Scientist: The target is a NUDIX family hydrolase from Amygdalobacter nucleatus.

Target sequence: MNMNFAEFFNHEIDFSGTKVALIIGDKVLSTLRDDIPTIPFPDMWELPGGCREANESGFECGQREILEELGINLDKASLLWAKQYKGLVSDKNSFFAVATISQSQIDQIKFGDEGQGYKLMTFSEFLNDSNVIPGLKVRLQDYLQATNQS

Starting binder: QLSYEERFEAFLERYRELIRAFRERSSGSDHGMSDFDLEELIEEAVIMFEENGDEDYLERSLARYMAASQ

Modelled complex:
Amino acid sequence: MNMNFAEFFNHEIDFSGTKVALIIGDKVLSTLRDDIPTIPFPDMWELPGGCREANESGFECGQREILEELGINLDKASLLWAKQYKGLVSDKNSFFAVATISQSQIDQIKFGDEGQGYKLMTFSEFLNDSNVIPGLKVRLQDYLQATNQS
Amino acid sequence: QLSYEERFEAFLERYRELIRAFRERSSGSDHGMSDFDLEELIEEAVIMFEENGDEDYLERSLARYMAASQ
């Protein structure tokens, strides 16, 4: 394994939040944002995740959000990739991570109170769908290129 | 007439000023947006600028959030 997750596990890293691409085969688990005018990107497909709380590590932030949104546990052993991304005007980076999810976990999903639902999209669907948040397409593409996935 | 790059940079600087002012007014408030949420809003506003020429999207969006939080 060539990936180093030290920063992703480090509570001392100051970051704004985490998004996690949960993948199985050639598909990623996508969540649909609420269709309300008081949030960014309403009614668009995205990935689970959200804001850092307390002094969480990037991993703990992703784990908490996935538990809240999907009712399942993110395991450290499932991690494939993690990277920090700079914001346009924020002085804090955010984490983007990729992890595997099993069909058994998908079958056990209990979708939470936020958002309209979830579905599995092929990577091609996600990268080409005009209703997916563009920044997440860039981040997933970075992973696929770095790991030579198609 | 300003170049696209000059207009885009002026647009970003205006957003930095608006966000700074927003953070000052919402400091210590449960109604404030996190840095993560603000960055998502900025990303959306950049898309609206690039695709539609909308230079005021962030200001209108912050006003909606302020009104909803009262």
């Amino acid at each position: 394994m060539n990936m180093n997750f030290a920063e992703f596990f480090n509570h001392e890293i100051d970051f704004s939040g985490t998004k996690v691409a949960l993948i199985i085969g050639d598909k990623v688990l996508s969540t649909l944002r609420d269709d309300i005018p008081t949030i960014p990107f309403p009614d668009m497909w995205e990935l689970p995740g959200g804001c850092r709380e307390a002094n969480e590590s990037g991993f703990e932030c992703g784990q908490r959000e996935i538990l809240e949104e999907l009712g399942i546990n993110l395991d450290k052993a499932s991690l494939l990739w993690a990277k920090q991304y700079k914001g346009l005007v924020s002085d804090k980076n955010s984490f983007f991570a990729v992890a595997t999810i099993s069909q058994s976990q998908i079958d056990q999903i209990k979708f939470g109170d936020e958002g309209q639902g979830y579905k599995l999209m092929t990577f091609s669907e996600f990268l080409n769908d005009s209703n997916v948040i563009p920044g997440l397409k860039v981040r997933l593409q970075d992973y696929l290129q770095a790991t030579n996935q198609s | 007439q300003l170049s696209y790059e000059e207009r885009f940079e002026a647009f970003l600087e205006r957003y930095r000023e608006l966000i700074r002012a927003f953070r000052e007014r919402s400091s210590g408030s449960d109604h404030g947006m996190s840095d993560f949420d603000l960055e998502e809003l900025i990303e959306e506003a950049v898309i609206m600028f690039e695709e539609n020429g909308d230079e005021d999207y962030l200001e209108r969006s912050l006003a909606r959030y302020m009104a909803a939080s009262q």

All structures and outcomes here are computed, not measured.

Is the binder variant with I to V at position 42 and E to W at position 43 a gain, a loss or neutral?

Colleague: A predicted loss. Binder I42 rests against target L88 and V89, while E43 touches target F41 and forms a salt bridge with R139. The variant cannot be placed reliably, and either substitution could be responsible.

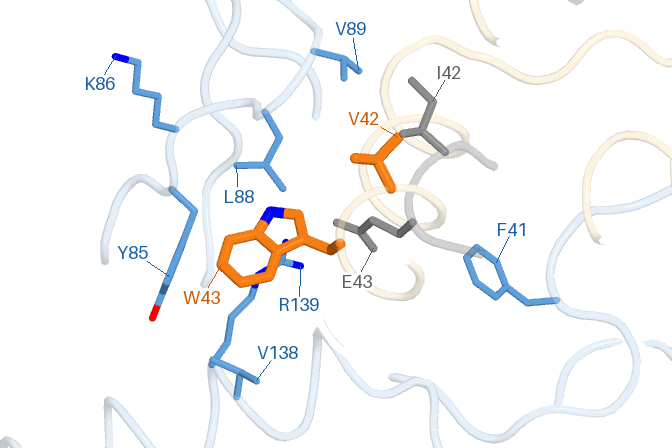
I42V and E43W near target L88, V89 and R139, with old side chains gray, new ones orange and target residues blue. Only one of the repeated predictions is pictured each time, with dashes for its possible hydrogen bonds; the discussion ignores those that don't recur across predictions.

Scientist: Should E to M at position 40 be avoided?

Colleague: Here, yes; predicted binding drops. Binder E40 touches target P40 and pairs with R33, despite lying near the negative E46. Methionine leaves the docking uncertain, perhaps because this arrangement needs that salt bridge.

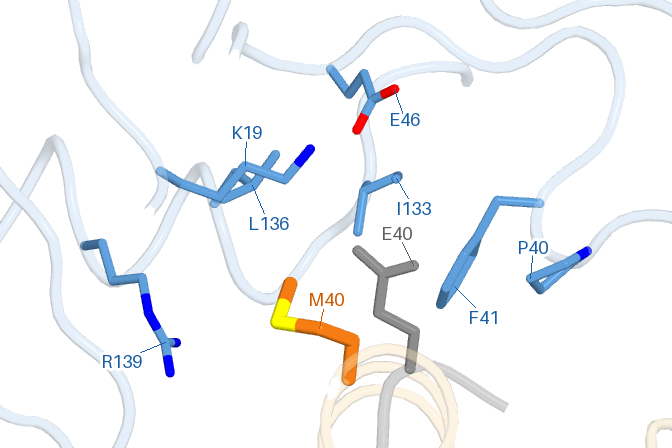
E40M near target P40, F41 and E46.

Scientist: Do L to Q at position 41 and E to K at position 43 undermine what already works?

Colleague: Yes, severely, the predictions say. Binder L41 lies against target P40, and glutamine is more polar. Lysine replaces the acidic partner of target R139 with a like charge. Either might explain why no dependable complex emerges.

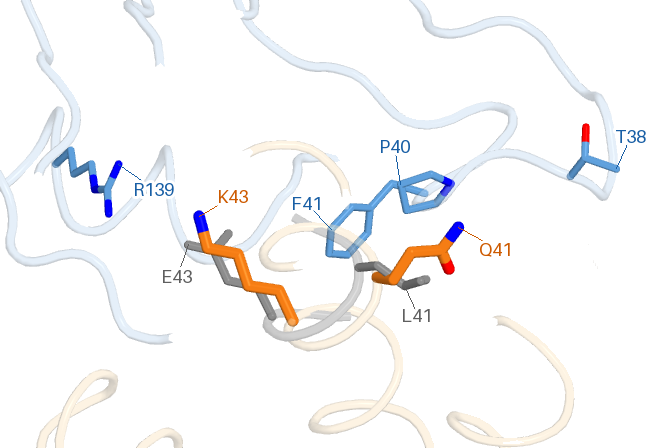
L41Q and E43K near target P40, F41 and R139.

Scientist: What is the expected outcome of E to A at position 44?

Colleague: Probably much improved binding, making this the best design so far. Binder E44 touches target P40 and F41 and hydrogen-bonds to F41's backbone. Alanine instead nestles against F41 and P134. Salt bridges to target K92 and R33 go, but binder E40 and L41 now reach target F41. A small nonpolar side chain likely lets the helix settle better.

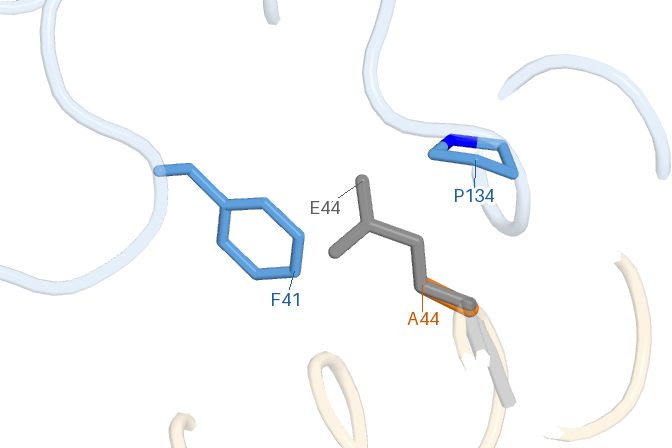
E44A beside target F41 and P134, with the two designs superimposed.

Scientist: Assess whether E to H at position 43 with S to N at position 69 damages binding.

Colleague: It doesn't; modelled binding improves, and both carry forward. Binder H43 keeps glutamate's contact with target G135 and adds V138, while E40 takes over the salt bridge to target R139. Binder N69 hydrogen-bonds to the backbone of target T38, where serine had no lasting contact. Either substitution could supply the gain.

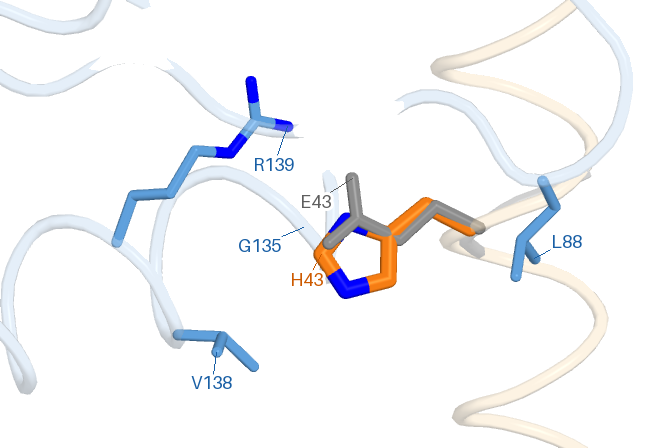
E43H near target G135, V138 and R139.

Scientist: Is F to H at position 36 with I to A at position 42 a gain in affinity?

Colleague: No, predicted affinity falls sharply. Binder F36 covers target S16 through K19, G50, C51 and S94; histidine retains only G17, G50 and C51. Alanine merely grazes target L88, where I42 meets both L88 and V89. Both changes plausibly weaken hydrophobic packing.

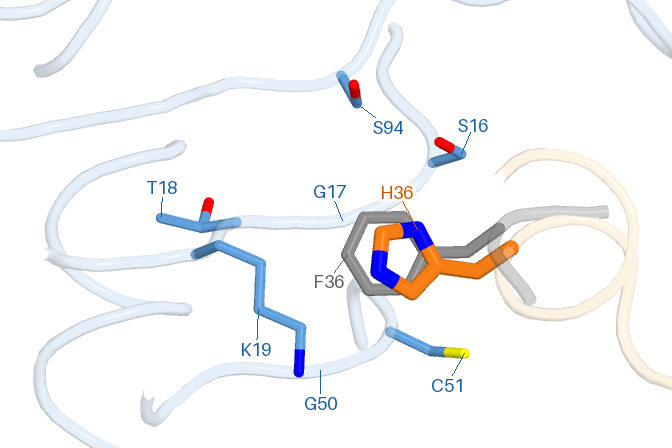
F36H among target S16 through K19, G50, C51 and S94.

Scientist: How would you label A to D at position 44 with V to T at position 46?

Colleague: A large predicted loss. Binder D44 gains a hydrogen bond to target G135's backbone but loses F41, while threonine, like valine, only brushes target L88. I suspect the charge in a nonpolar spot, though the substitutions aren't separated.

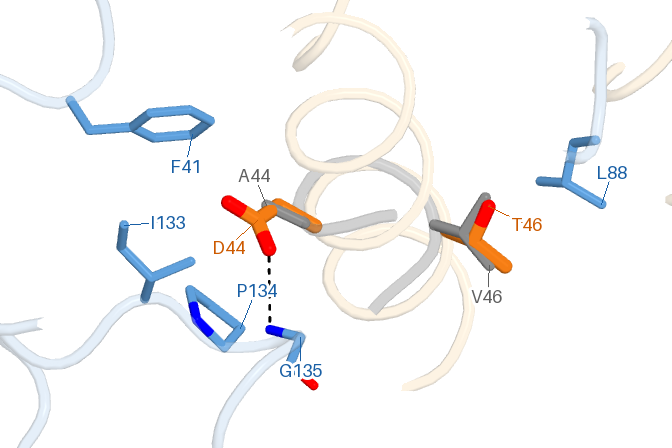
A44D and V46T near target F41, L88, P134 and G135.

Scientist: Should we avoid E to D at position 39?

Colleague: Not necessarily; it is predicted to be neutral, and E39 stays. The shorter acid makes less contact with the target loop but keeps the hydrogen bonds to the backbone of L88, V89 and S90, which may matter most.

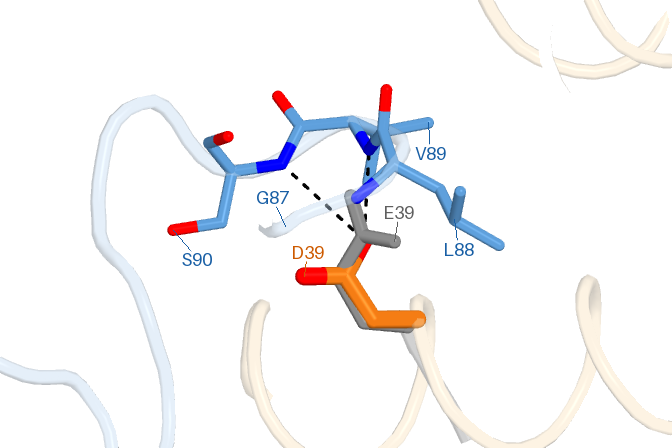
E39D beside target G87 through S90.

Scientist: Does A to N at position 44 undermine the best design so far?

Colleague: Yes, predicted binding suffers greatly, and the binder finds no convincing placement. Asparagine is larger and more polar than alanine, and either property could be unwelcome against target F41 and P134.

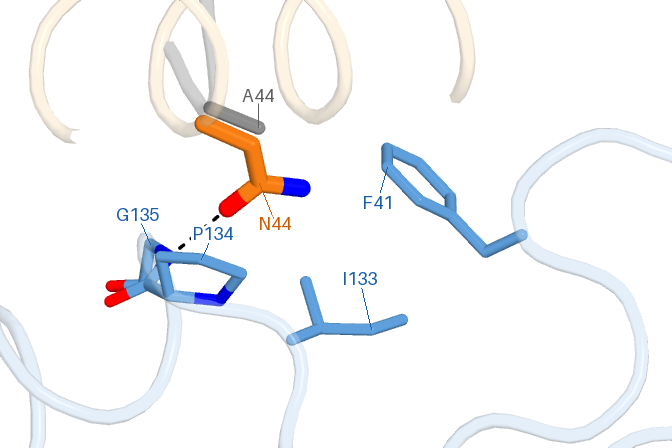
A44N near target F41, P134 and G135.

Scientist: What do you expect from A to L at position 44?

Colleague: Probably much diminished binding, again without a trustworthy complex. Leucine is nonpolar, so size looks like the constraint beside target F41 and P134. That also fits alanine outperforming glutamate and asparagine.

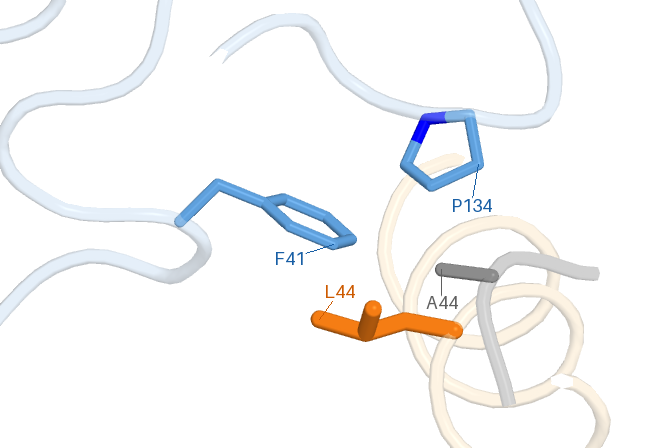
A44L beside target F41 and P134.

Scientist: Does D to A at position 35 with R to L at position 64 damage binding?

Colleague: It does, heavily, in the prediction. Binder position 35 skims target S90 either way, and leucine loses R64's light contact with target P37 and P42. Binder I42 also slips off target V89. These modest changes don't explain so large a drop.

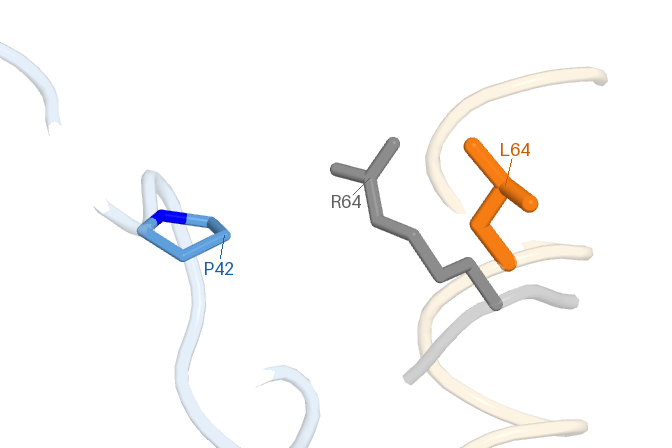
R64L near target P42.

Scientist: Does E to Q at both positions 39 and 40 raise affinity?

Colleague: No, computed affinity is greatly reduced. Binder Q39 trades the hydrogen bonds to target L88, V89 and S90 for bonding to K86's backbone. Binder Q40 keeps target F41 but loses I133 and the R139 salt bridge. An acid accepts bonds from backbone NH groups especially well, which may matter at 39, but neither substitution is isolated.

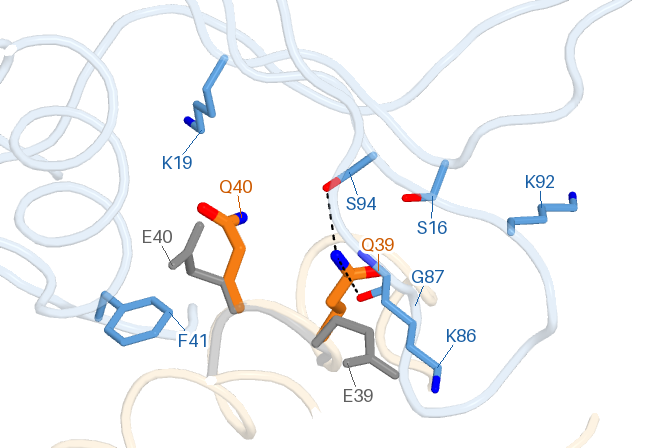
E39Q and E40Q near target F41, K86 and G87.

Scientist: Gain, loss or neutral for Y to L at position 15?

Colleague: A predicted gain, and it carries forward. Binder Y15, in the first helix, has no persistent target contact, and leucine just reaches target L88. So faint a touch hardly explains the improvement.

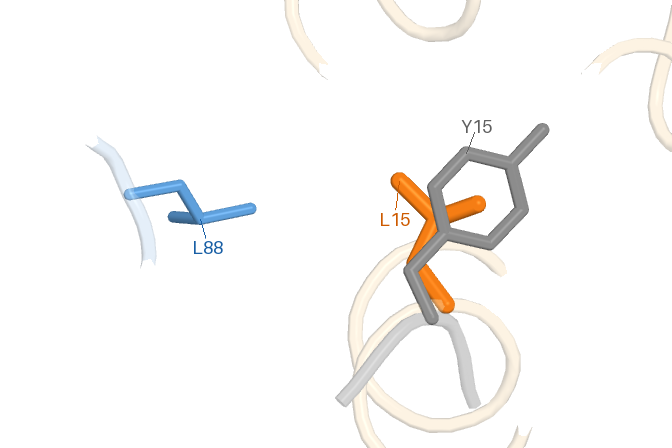
Y15L near target L88.

Scientist: Is D to G at position 37 one to avoid?

Colleague: Yes, predicted binding drops steeply. Binder D37 leans on target P40; glycine loses that contact, and binder H43 loses target V138. Glycine's flexibility may also loosen the second helix.

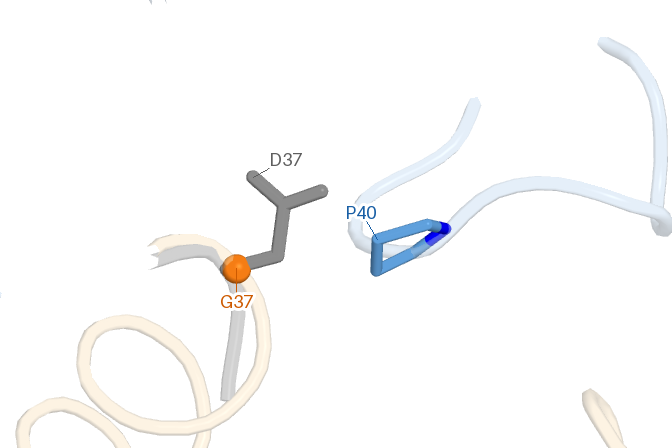
D37G near target P40.

Scientist: Do D to E at position 37 and E to Y at position 39 undermine the interface?

Colleague: Yes, modelled binding is far poorer, with no reliable docking. The binder's acid beside target P40 lengthens, and a bulky ring replaces the acid that bonds to the backbone of target L88 through S90. The ring seems more disruptive, but that is an inference.

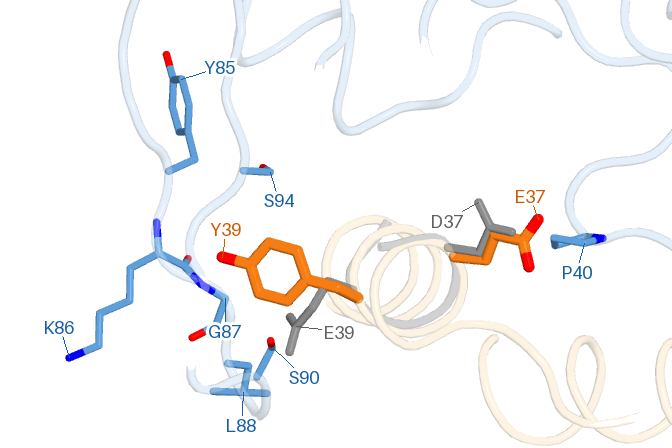
D37E and E39Y near target P40 and G87, L88 and S90, with the two designs superimposed.

Scientist: What is expected from E to M at position 40 on the best design so far?

Colleague: Probably unchanged binding, so E40 stays. Methionine keeps target F41 and I133 and exchanges the R139 salt bridge for packing against L136 and R139. The same substitution hurts the starting design, where binder E40 has different neighbors, so its effect appears to depend on how the helix sits.

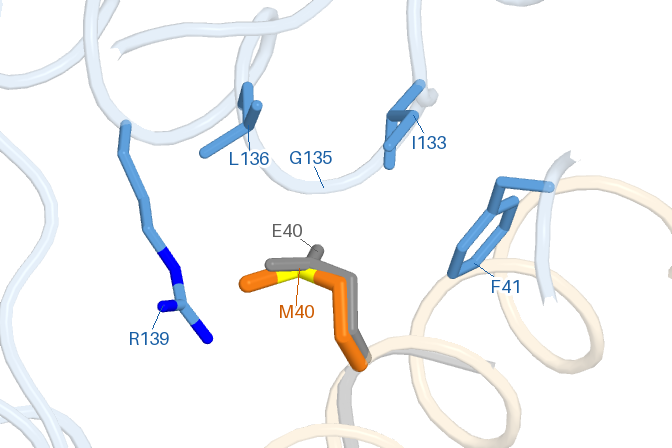
E40M near target F41, I133, L136 and R139.

Scientist: Assess whether I to A at position 19 with M to L at position 33 harms binding.

Colleague: It doesn't; predicted binding improves, and both are kept. Binder position 19 still touches target V89, and position 33 still touches target P40. Binder L15 and R16 now press against target L88, and R16 against V89 too. Alanine may let the first helix approach more closely, though leucine could also contribute.

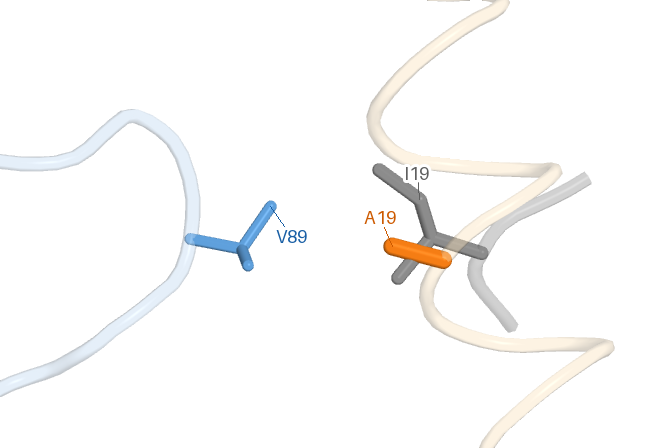
I19A beside target V89.

Scientist: Is A to S at position 19 a gain-of-affinity substitution?

Colleague: No, predicted affinity is about unchanged, and A19 stays. Serine is similarly small and keeps the contact with target V89.

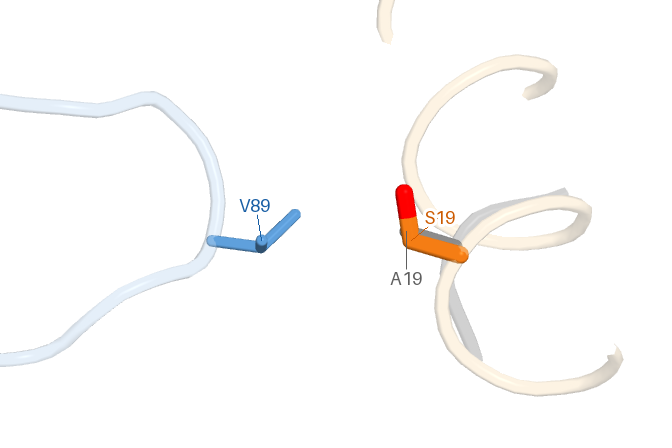
A19S beside target V89.

Scientist: Which design is best overall?

Colleague: The one carrying L15, A19, L33, H43, A44 and N69, which has a confidently modelled interface and is predicted to bind far better than the start.

Final binder: QLSYEERFEAFLERLRELARAFRERSSGSDHGLSDFDLEELIHAAVIMFEENGDEDYLERSLARYMAANQ

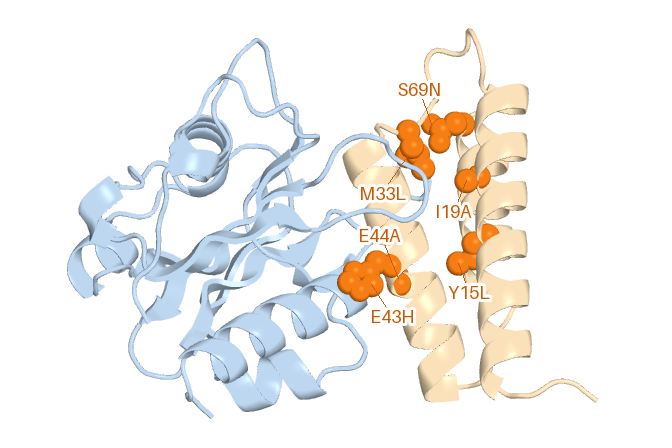
The final complex, with the target pale blue, the binder pale orange and side chains that differ from the start as orange spheres.

Scientist: What does this target want from a binder?

Colleague: The predictions favor an interface carried by the second helix. The clearest preference is alanine at binder position 44, against target F41 and P134. Position 39 suits an acid, E or D, that bonds to the backbone of target L88 through S90. Position 37 favors aspartate beside target P40, while 40 accepts glutamate or, in the improved design, methionine.

Paired substitutions suggest keeping hydrophobic binder residues F36, over the target strands around G17 and C51, L41, against target P40 and F41, and I42, against L88 and V89. They also favor binder H43 near target V138 and N69 at target T38. In the first helix, leucine suits position 15 and a small residue suits 19.

The predictions argue against larger side chains at binder position 44 and glycine at 37 and, less certainly, against losing the acid at 39 or placing lysine or tryptophan at 43.